# A nanobody against a Bacteroidota Fe2OG dioxygenase

The nanobody covered a largely hydrophobic patch of strands, bordered by a helix and a short loop, on an Fe2OG dioxygenase domain-containing protein from Bacteroidota. All structures, and all verdicts on whether binding rose or fell, were computed rather than measured.

Target sequence: MKTVPFTTELLEIKKKIEIITKIEFNSCLLNLYRDGKDSNGWHADDEKELGLNPVIASISLGQERPFHLRNKKDKTLKHKMILEHGSLLLMKATTQHNWQHQIPKTRKPINKRINLTFRIIK

Starting nanobody: QVQLQESGGGLVQAGGSLRLSCAASGTIFSFYNMGWYRQAPGKEREFVAAIHNIGVTNYADSVKGRFTISRDNAKNTVYLQMNSLKPEDTAVYYCAVGGLINLYRERYDYWGQGTQVTVSS

Predicted structure:
Amino acid sequence: MKTVPFTTELLEIKKKIEIITKIEFNSCLLNLYRDGKDSNGWHADDEKELGLNPVIASISLGQERPFHLRNKKDKTLKHKMILEHGSLLLMKATTQHNWQHQIPKTRKPINKRINLTFRIIK
Amino acid sequence: QVQLQESGGGLVQAGGSLRLSCAASGTIFSFYNMGWYRQAPGKEREFVAAIHNIGVTNYADSVKGRFTISRDNAKNTVYLQMNSLKPEDTAVYYCAVGGLINLYRERYDYWGQGTQVTVSS
């Protein structure tokens, strides 16, 4: 995973997200998905590093990708959505604790996607 | 597929209160954002209130302090408590549900059929 300094463009996105969430974030992690083979397997983000702020804000840019959720304790609880360009996914730390998520691989020819994950790191 | 049904509208005198409900079927609202919009005759639909999946609320300036949005995820229901109603609050009120906020465009995937609120002077 990569961390980046706040550029002018990132600061504009950060400000928009902070207005929406009423949360001030101090870190941004960037992930590049070059094509359909770049994916993210089933996981949850570790909540220990979230400190007192239980919210993660994830913004998708570029190629849309499927996003799948499954409950850790009740495997019949599943949910799917599409992470479109400009979409903002907000997840509480308690959601991360109880749910896993993935972006599945695809063989379809698709374009690049960037994900920005805003957090408060303690 | 999500279907939304508003209820709780009606006629009320200025200064009165109403509580709108929006019941949803076919989805898990704990991951979705919900909102209320309203449309008066001859006007464009306007934002009233939103409650995000993380519990953050936003209100139009015209309703702040008078309206309260809340959600009950166990019942897949969002509520709008409207107090101190004014004649300018008269409108059809629509419930809206969107999976994700989009920073570049408004996106609500599902809308209810609306419930009429009429505030008499």

Numbering is sequential along each chain, not by an antibody scheme. Substituted residues are the binder's, and their contact partners the target's. Each mutant was built on and compared with the best design so far, and substitutions were kept only where stated.

## CDR3 along the target's strands

The first mutant changed isoleucine 28 to valine, threonine 57 to alanine, isoleucine 101 to leucine and leucine 103 to tyrosine. Ile101 had packed against Ile20 and Leu88, and Leu103 against Ile59. In our computational screen, the set was predicted to weaken binding. Tyr103 reached Ile13 and Lys16, but Leu101 lost Ile20, perhaps a costlier change.

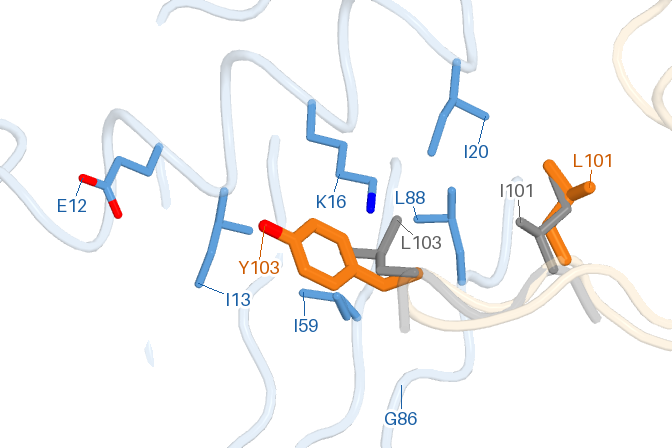
Leucine 103 to tyrosine and isoleucine 101 to leucine, old side chains gray and new orange, with target Ile13, Lys16, Ile20 and Leu88 in blue. In every panel, a dashed line is a polar contact in that particular model; the discussion ignores those that don't recur across predictions.

Next came tyrosine 32 to aspartate, asparagine 58 to tyrosine and leucine 100 to tyrosine. Tyr32 had hydrogen-bonded to His79, Asn58 had grazed Ile20, and Leu100 had rested on Met81, Leu83, Ser87 and Leu89. With these substitutions, affinity was expected to increase, and all three were kept. Tyr100 retained leucine's partners and added hydrogen bonds to Ser87 and the Ile82 backbone, while Tyr58 bonded to the Ile20 backbone. Rings that both pack and hydrogen-bond apparently outweighed Asp32's loss of contact.

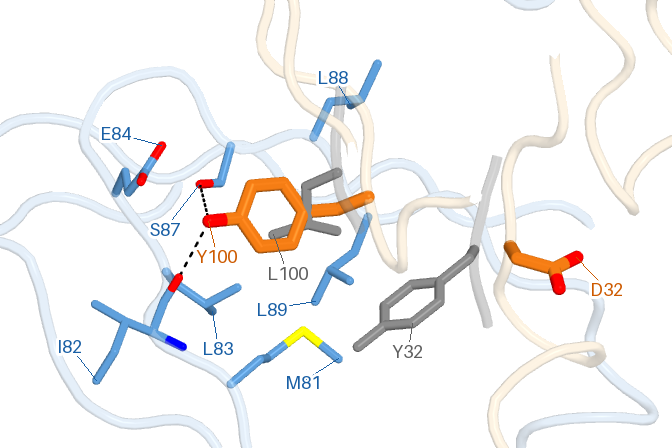
Leucine 100 to tyrosine and tyrosine 32 to aspartate, with target Met81, Ile82 and Ser87.

The third mutant changed threonine 57 to aspartate, tyrosine 58 to phenylalanine, tyrosine 100 to tryptophan and arginine 105 to glycine. Both tyrosines had made hydrogen bonds, and Arg105 a salt bridge with Glu84. If these changes were made, the prediction ran, binding would be severely compromised. No reliable complex emerged, possibly because all three polar groups were gone.

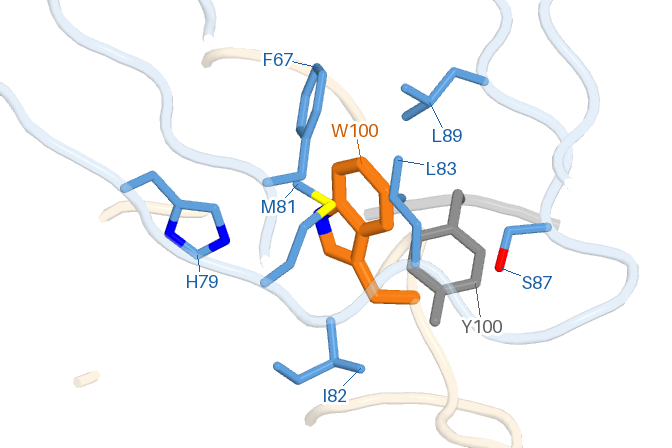
Tyrosine 100 to tryptophan, overlaid on the earlier pose beside target Met81 and Ser87.

## CDR1 and the rest of the hydrophobic patch

Serine 30 to asparagine, phenylalanine 31 to leucine and tyrosine 100 to leucine followed. Phe31 had packed against Leu69, Met91 and Thr95. Computed binding afterward was much weaker. Leu31 only brushed the surface, and Leu100 held just Met81 and Leu89, suggesting that the smaller side chains underfilled both sites.

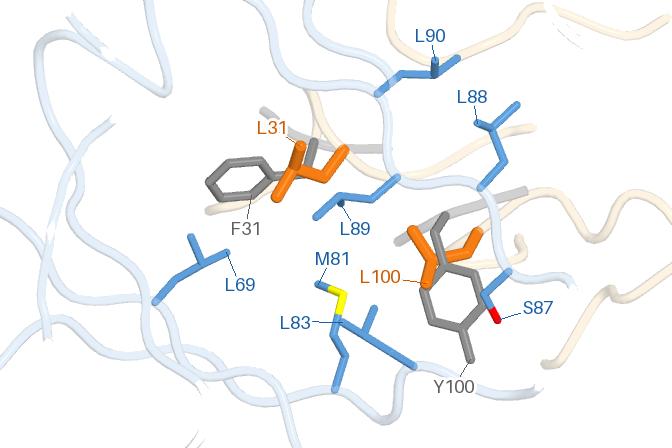
Tyrosine 100 and phenylalanine 31 to leucine, with target Leu69, Met81 and Leu89.

The fifth mutant changed threonine 27 to asparagine, valine 56 to isoleucine, and both tyrosine 100 and leucine 103 to phenylalanine. Val56 had touched Thr21 and Lys22, and Leu103 had touched Ile59 and Leu88. The screen predicted greatly weakened binding. The placement was uncertain, so the missing hydroxyl at 100 and added bulk at 103 were only suspects.

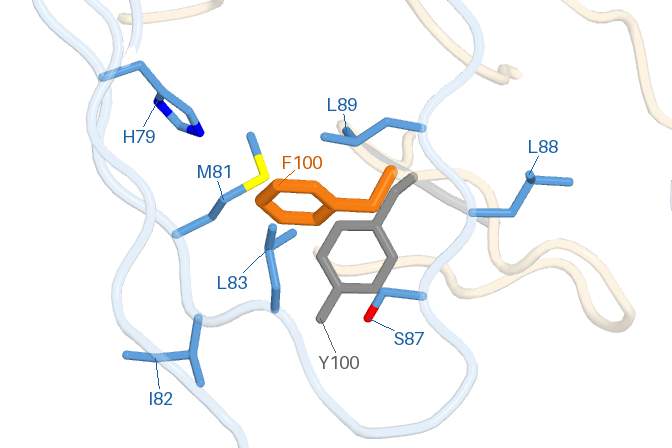
Tyrosine 100 to phenylalanine, overlaid on the earlier pose beside target Ile82 and Ser87.

Another combined phenylalanine 31 to methionine, histidine 52 to leucine, valine 56 to glutamine and tyrosine 104 to serine. His52 had rested on Leu90, and Tyr104 on His85 and Gly86. Affinity was expected to fall sharply. No dependable structure resulted; removing three rings may have cost too much packing.

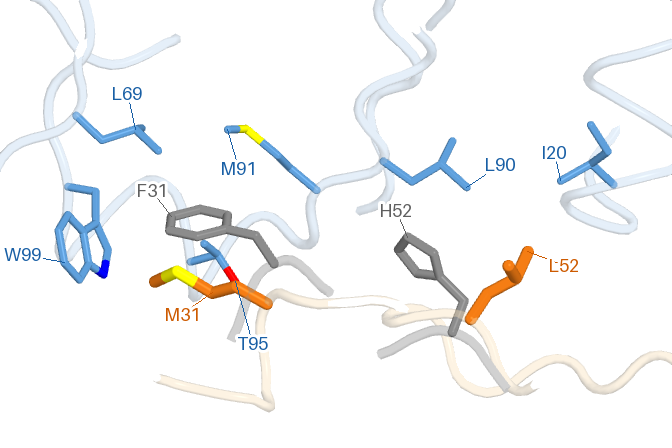
Phenylalanine 31 to methionine and histidine 52 to leucine, overlaid on the earlier pose near target Leu69 and Leu90.

## CDR3 at the target's short loop

The seventh mutant changed tyrosine 58 to leucine, leucine 103 to valine and tyrosine 104 to serine. The originals had contacted Ile20, Ile59 and His85, respectively. If these changes were made, modelled binding would be badly compromised. The nanobody could not be placed reliably, perhaps because the shorter side chains buried too little surface.

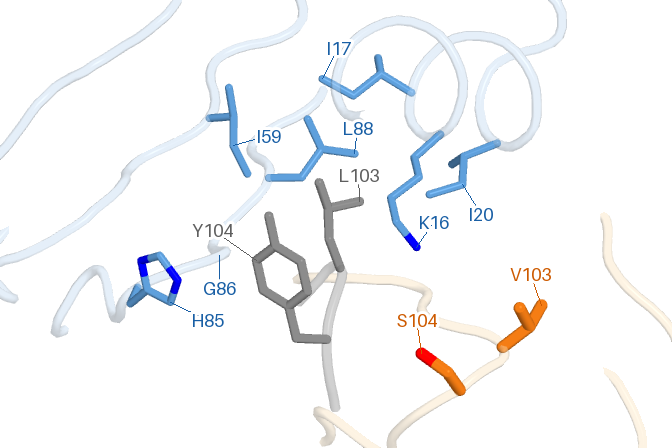
Leucine 103 to valine and tyrosine 104 to serine, overlaid on the earlier pose near target Ile59 and His85.

Then came phenylalanine 31 to leucine, tyrosine 58 to aspartate, tyrosine 100 to glycine and tyrosine 104 to phenylalanine. These rings had touched Leu69, Ile20, Met81 and His85, respectively. Predicted binding afterward was far weaker. Phe104 gained Leu61, but Asp58 and Gly100 scarcely reached the target, which probably dominated.

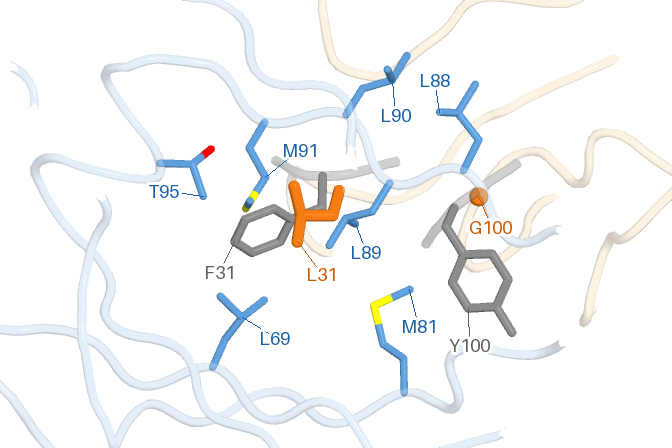
Tyrosine 100 to glycine and phenylalanine 31 to leucine, with target Leu69, Met81 and Leu89.

The ninth mutant changed glycine 99 to serine, leucine 103 to asparagine, and both tyrosine 104 and arginine 107 to lysine. Leu103 and Tyr104 had lain against Gly86, while the others made glancing contacts. The screen predicted a large loss of binding. No trustworthy arrangement was found; polar side chains plausibly suited the nonpolar surface around target Ile59 poorly.

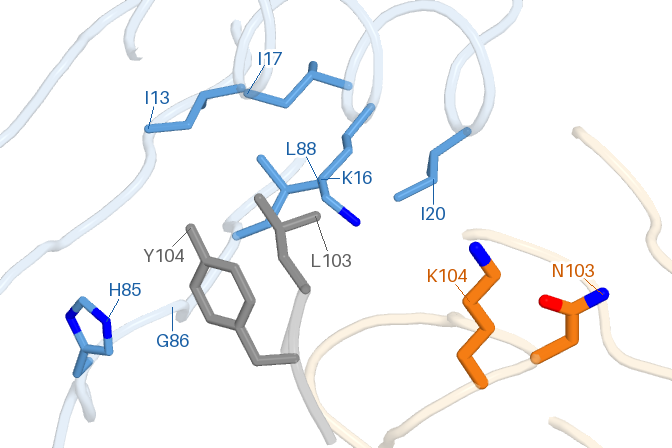
Leucine 103 to asparagine and tyrosine 104 to lysine, overlaid on the earlier pose near target Gly86 and Leu88.

## CDR2 beside the helix

The next mutant changed isoleucine 28 to valine, isoleucine 54 to histidine, leucine 103 to isoleucine and arginine 107 to glycine. Ile28 had touched His79, and Ile54 had nestled among Thr21, Val55, Leu90 and Lys92. Affinity was expected to decrease steeply. Contacts could not be assigned, though a polar ring at 54 or altered branching at 103 may have fitted badly.

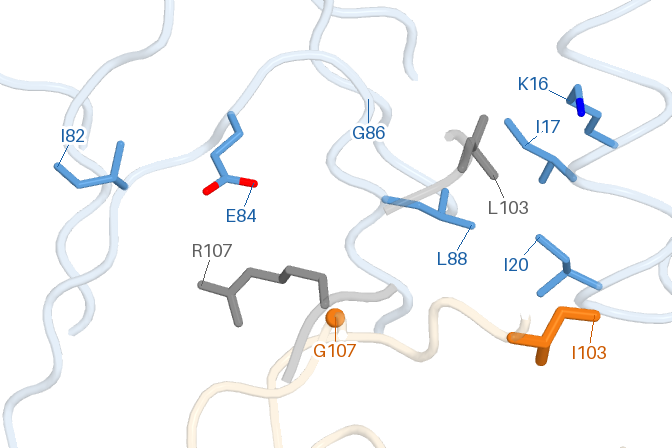
Leucine 103 to isoleucine and arginine 107 to glycine, overlaid on the earlier pose near target Glu84 and Leu88.

Histidine 52 to tyrosine, valine 56 to serine, tyrosine 58 to asparagine and tyrosine 104 to phenylalanine came together. The old residues had touched Leu90, Thr21, Ile20 and His85, respectively. If these changes were made, predicted binding would improve, so all four were kept. Tyr52 bridged Ile20 and Leu90, and Phe104 added Leu61. Ser56 hydrogen-bonded to the Ile20 backbone, and Asn58 to Lys22 and the Ile19 backbone. Small polar side chains likely suited the exposed carbonyls at the helix end, though no substitution was tested alone.

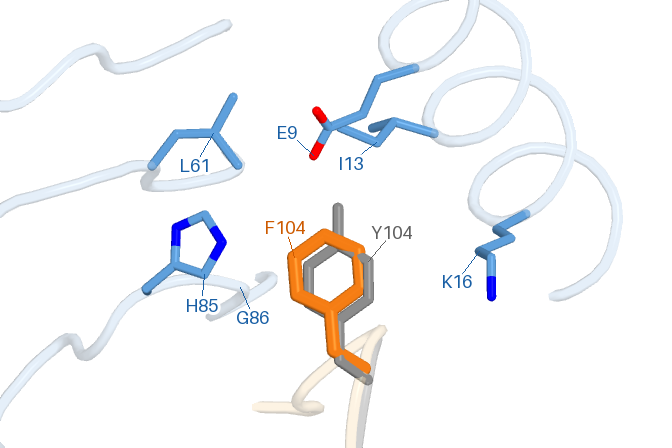
Tyrosine 104 to phenylalanine, with target Leu61, His85 and Gly86.

## CDR1 and CDR3 across the strands

The twelfth mutant changed phenylalanine 29, phenylalanine 31 and tyrosine 100 to leucine, and asparagine 53 to serine. Phe31 had been touching Leu69, His79, Thr95 and Trp99, and Tyr100 hydrogen-bonding to Glu84 and the Ile82 backbone. Computed binding afterward was weaker. Ser53 preserved a bond to the Leu90 backbone, so likelier causes were Leu100's missing hydrogen bonds and Leu31's loss of Thr95.

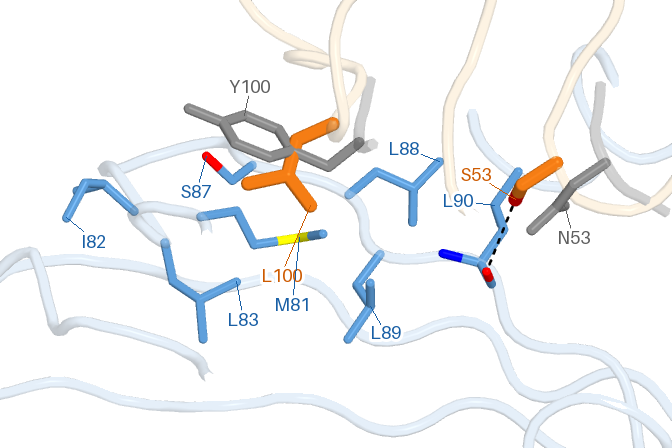
Tyrosine 100 to leucine and asparagine 53 to serine, with target Ile82, Ser87 and Leu90.

A related mutant changed phenylalanine 29 to serine, serine 56 to valine, and phenylalanine 31 and tyrosine 100 to leucine. Phe29 had lacked a steady partner, while Ser56 had bonded to Ile20. The screen predicted much weaker binding. Val56 lost that bond and Leu31 hardly engaged, which may explain the steeper drop.

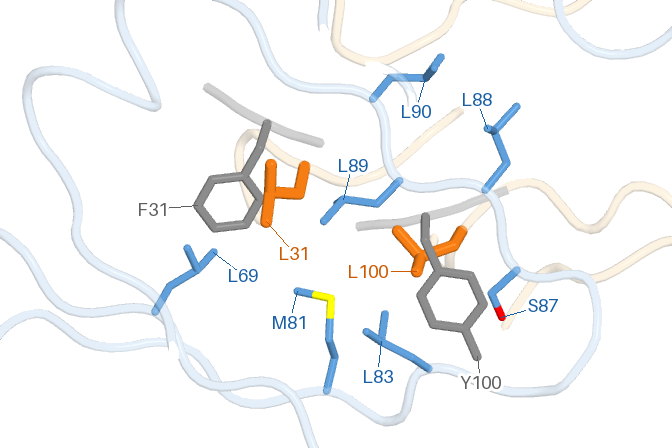
Tyrosine 100 and phenylalanine 31 to leucine, with target Leu69, Met81 and Ser87.

Next were phenylalanine 29 to glutamate, glycine 99 to asparagine, tyrosine 100 to tryptophan and isoleucine 101 to threonine. Ile101 had packed against Ile20, Leu88 and Leu90. Affinity was expected to decrease. Trp100 packed without hydrogen bonds and Thr101 retained only Leu88, losses that new contacts from Glu29 and Asn99 apparently could not offset.

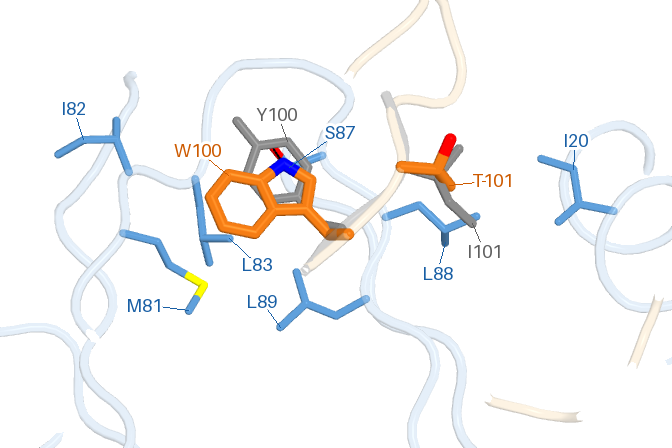
Tyrosine 100 to tryptophan and isoleucine 101 to threonine, with target Ile20, Met81 and Leu88.

## The edges of the patch

Another mutant changed asparagine 58 to aspartate, tyrosine 100 to histidine and arginine 105 to asparagine. Asn58 had bonded to Ile19 and Lys22, the other two to Glu84. If these changes were made, modelled binding would be heavily compromised. Asp58 and Asn105 disengaged and His100 held only Met81 and Ser87, probably loosening three sites at once.

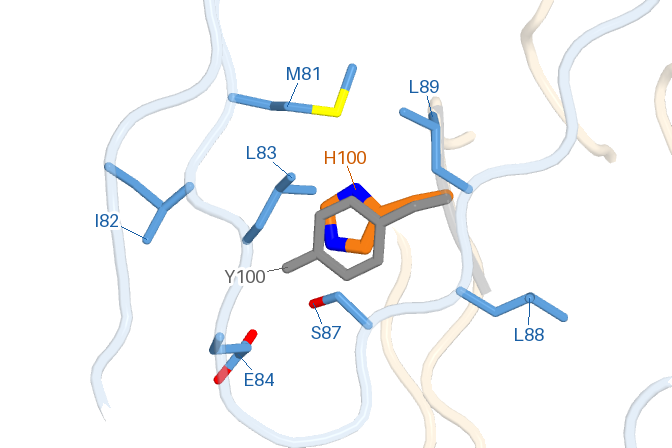
Tyrosine 100 to histidine, with target Met81, Glu84 and Ser87.

Phenylalanine 29 to glycine, phenylalanine 31 to alanine and serine 56 to isoleucine followed. Phe31 had sat against Leu69 and Trp99, and Ser56 against Ile20 and Thr21. Predicted binding afterward was far weaker. Ala31 made no lasting contact, Ile56 kept only Thr21, and Tyr100 lost Leu83 and Leu89, suggesting that the disruption spread.

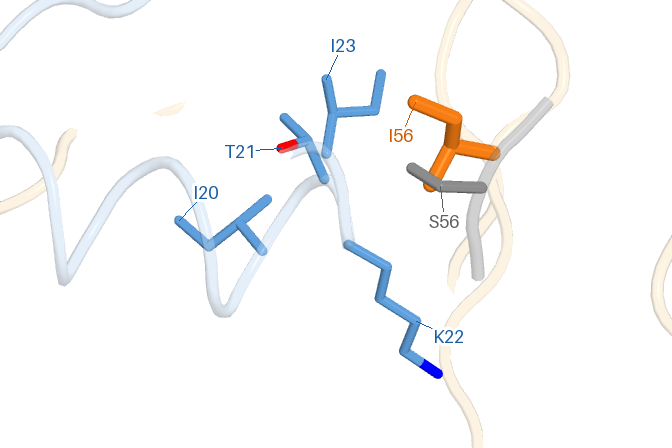
Serine 56 to isoleucine, with target Ile20, Thr21 and Lys22.

## The whole interface

The eleventh mutant was best overall, carrying Asp32, Tyr52, Ser56, Tyr100 and Phe104, with position 58 back to asparagine. Its predicted binding was far better than the starting design's, and its interface was modelled with moderate confidence.

Final nanobody: QVQLQESGGGLVQAGGSLRLSCAASGTIFSFDNMGWYRQAPGKEREFVAAIYNIGSTNYADSVKGRFTISRDNAKNTVYLQMNSLKPEDTAVYYCAVGGYINLFRERYDYWGQGTQVTVSS

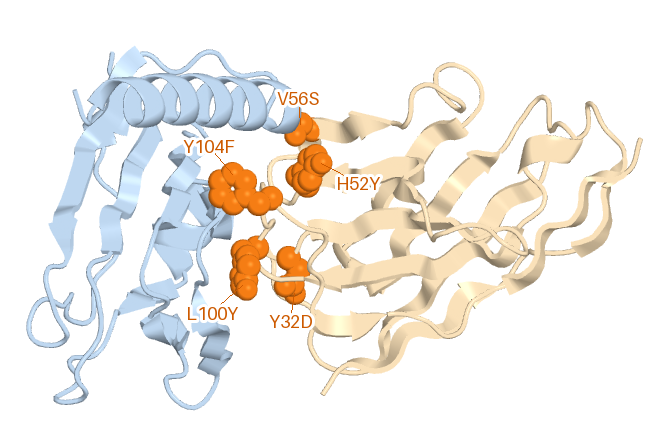
The final complex, target pale blue and binder pale orange, with side chains that differ from the start as orange spheres.

Because substitutions always came in groups, preferences at single positions remained inferences. The predictions favored a CDR3 whose backbone paired with target Gly86 and Leu88, carrying tyrosine at 100 for both packing and hydrogen bonds, followed by hydrophobic Ile101, Leu103 and Phe104. Around this core they favored binder rings at 31 and 52, nonpolar Ile54, small hydrogen-bond donors at 56 and 58, and arginines at 105 and 107 facing target Glu84. They argued against replacing binder Tyr100 or Leu103, removing the ring at 31, or placing aspartate at 58 or serine or lysine at 104.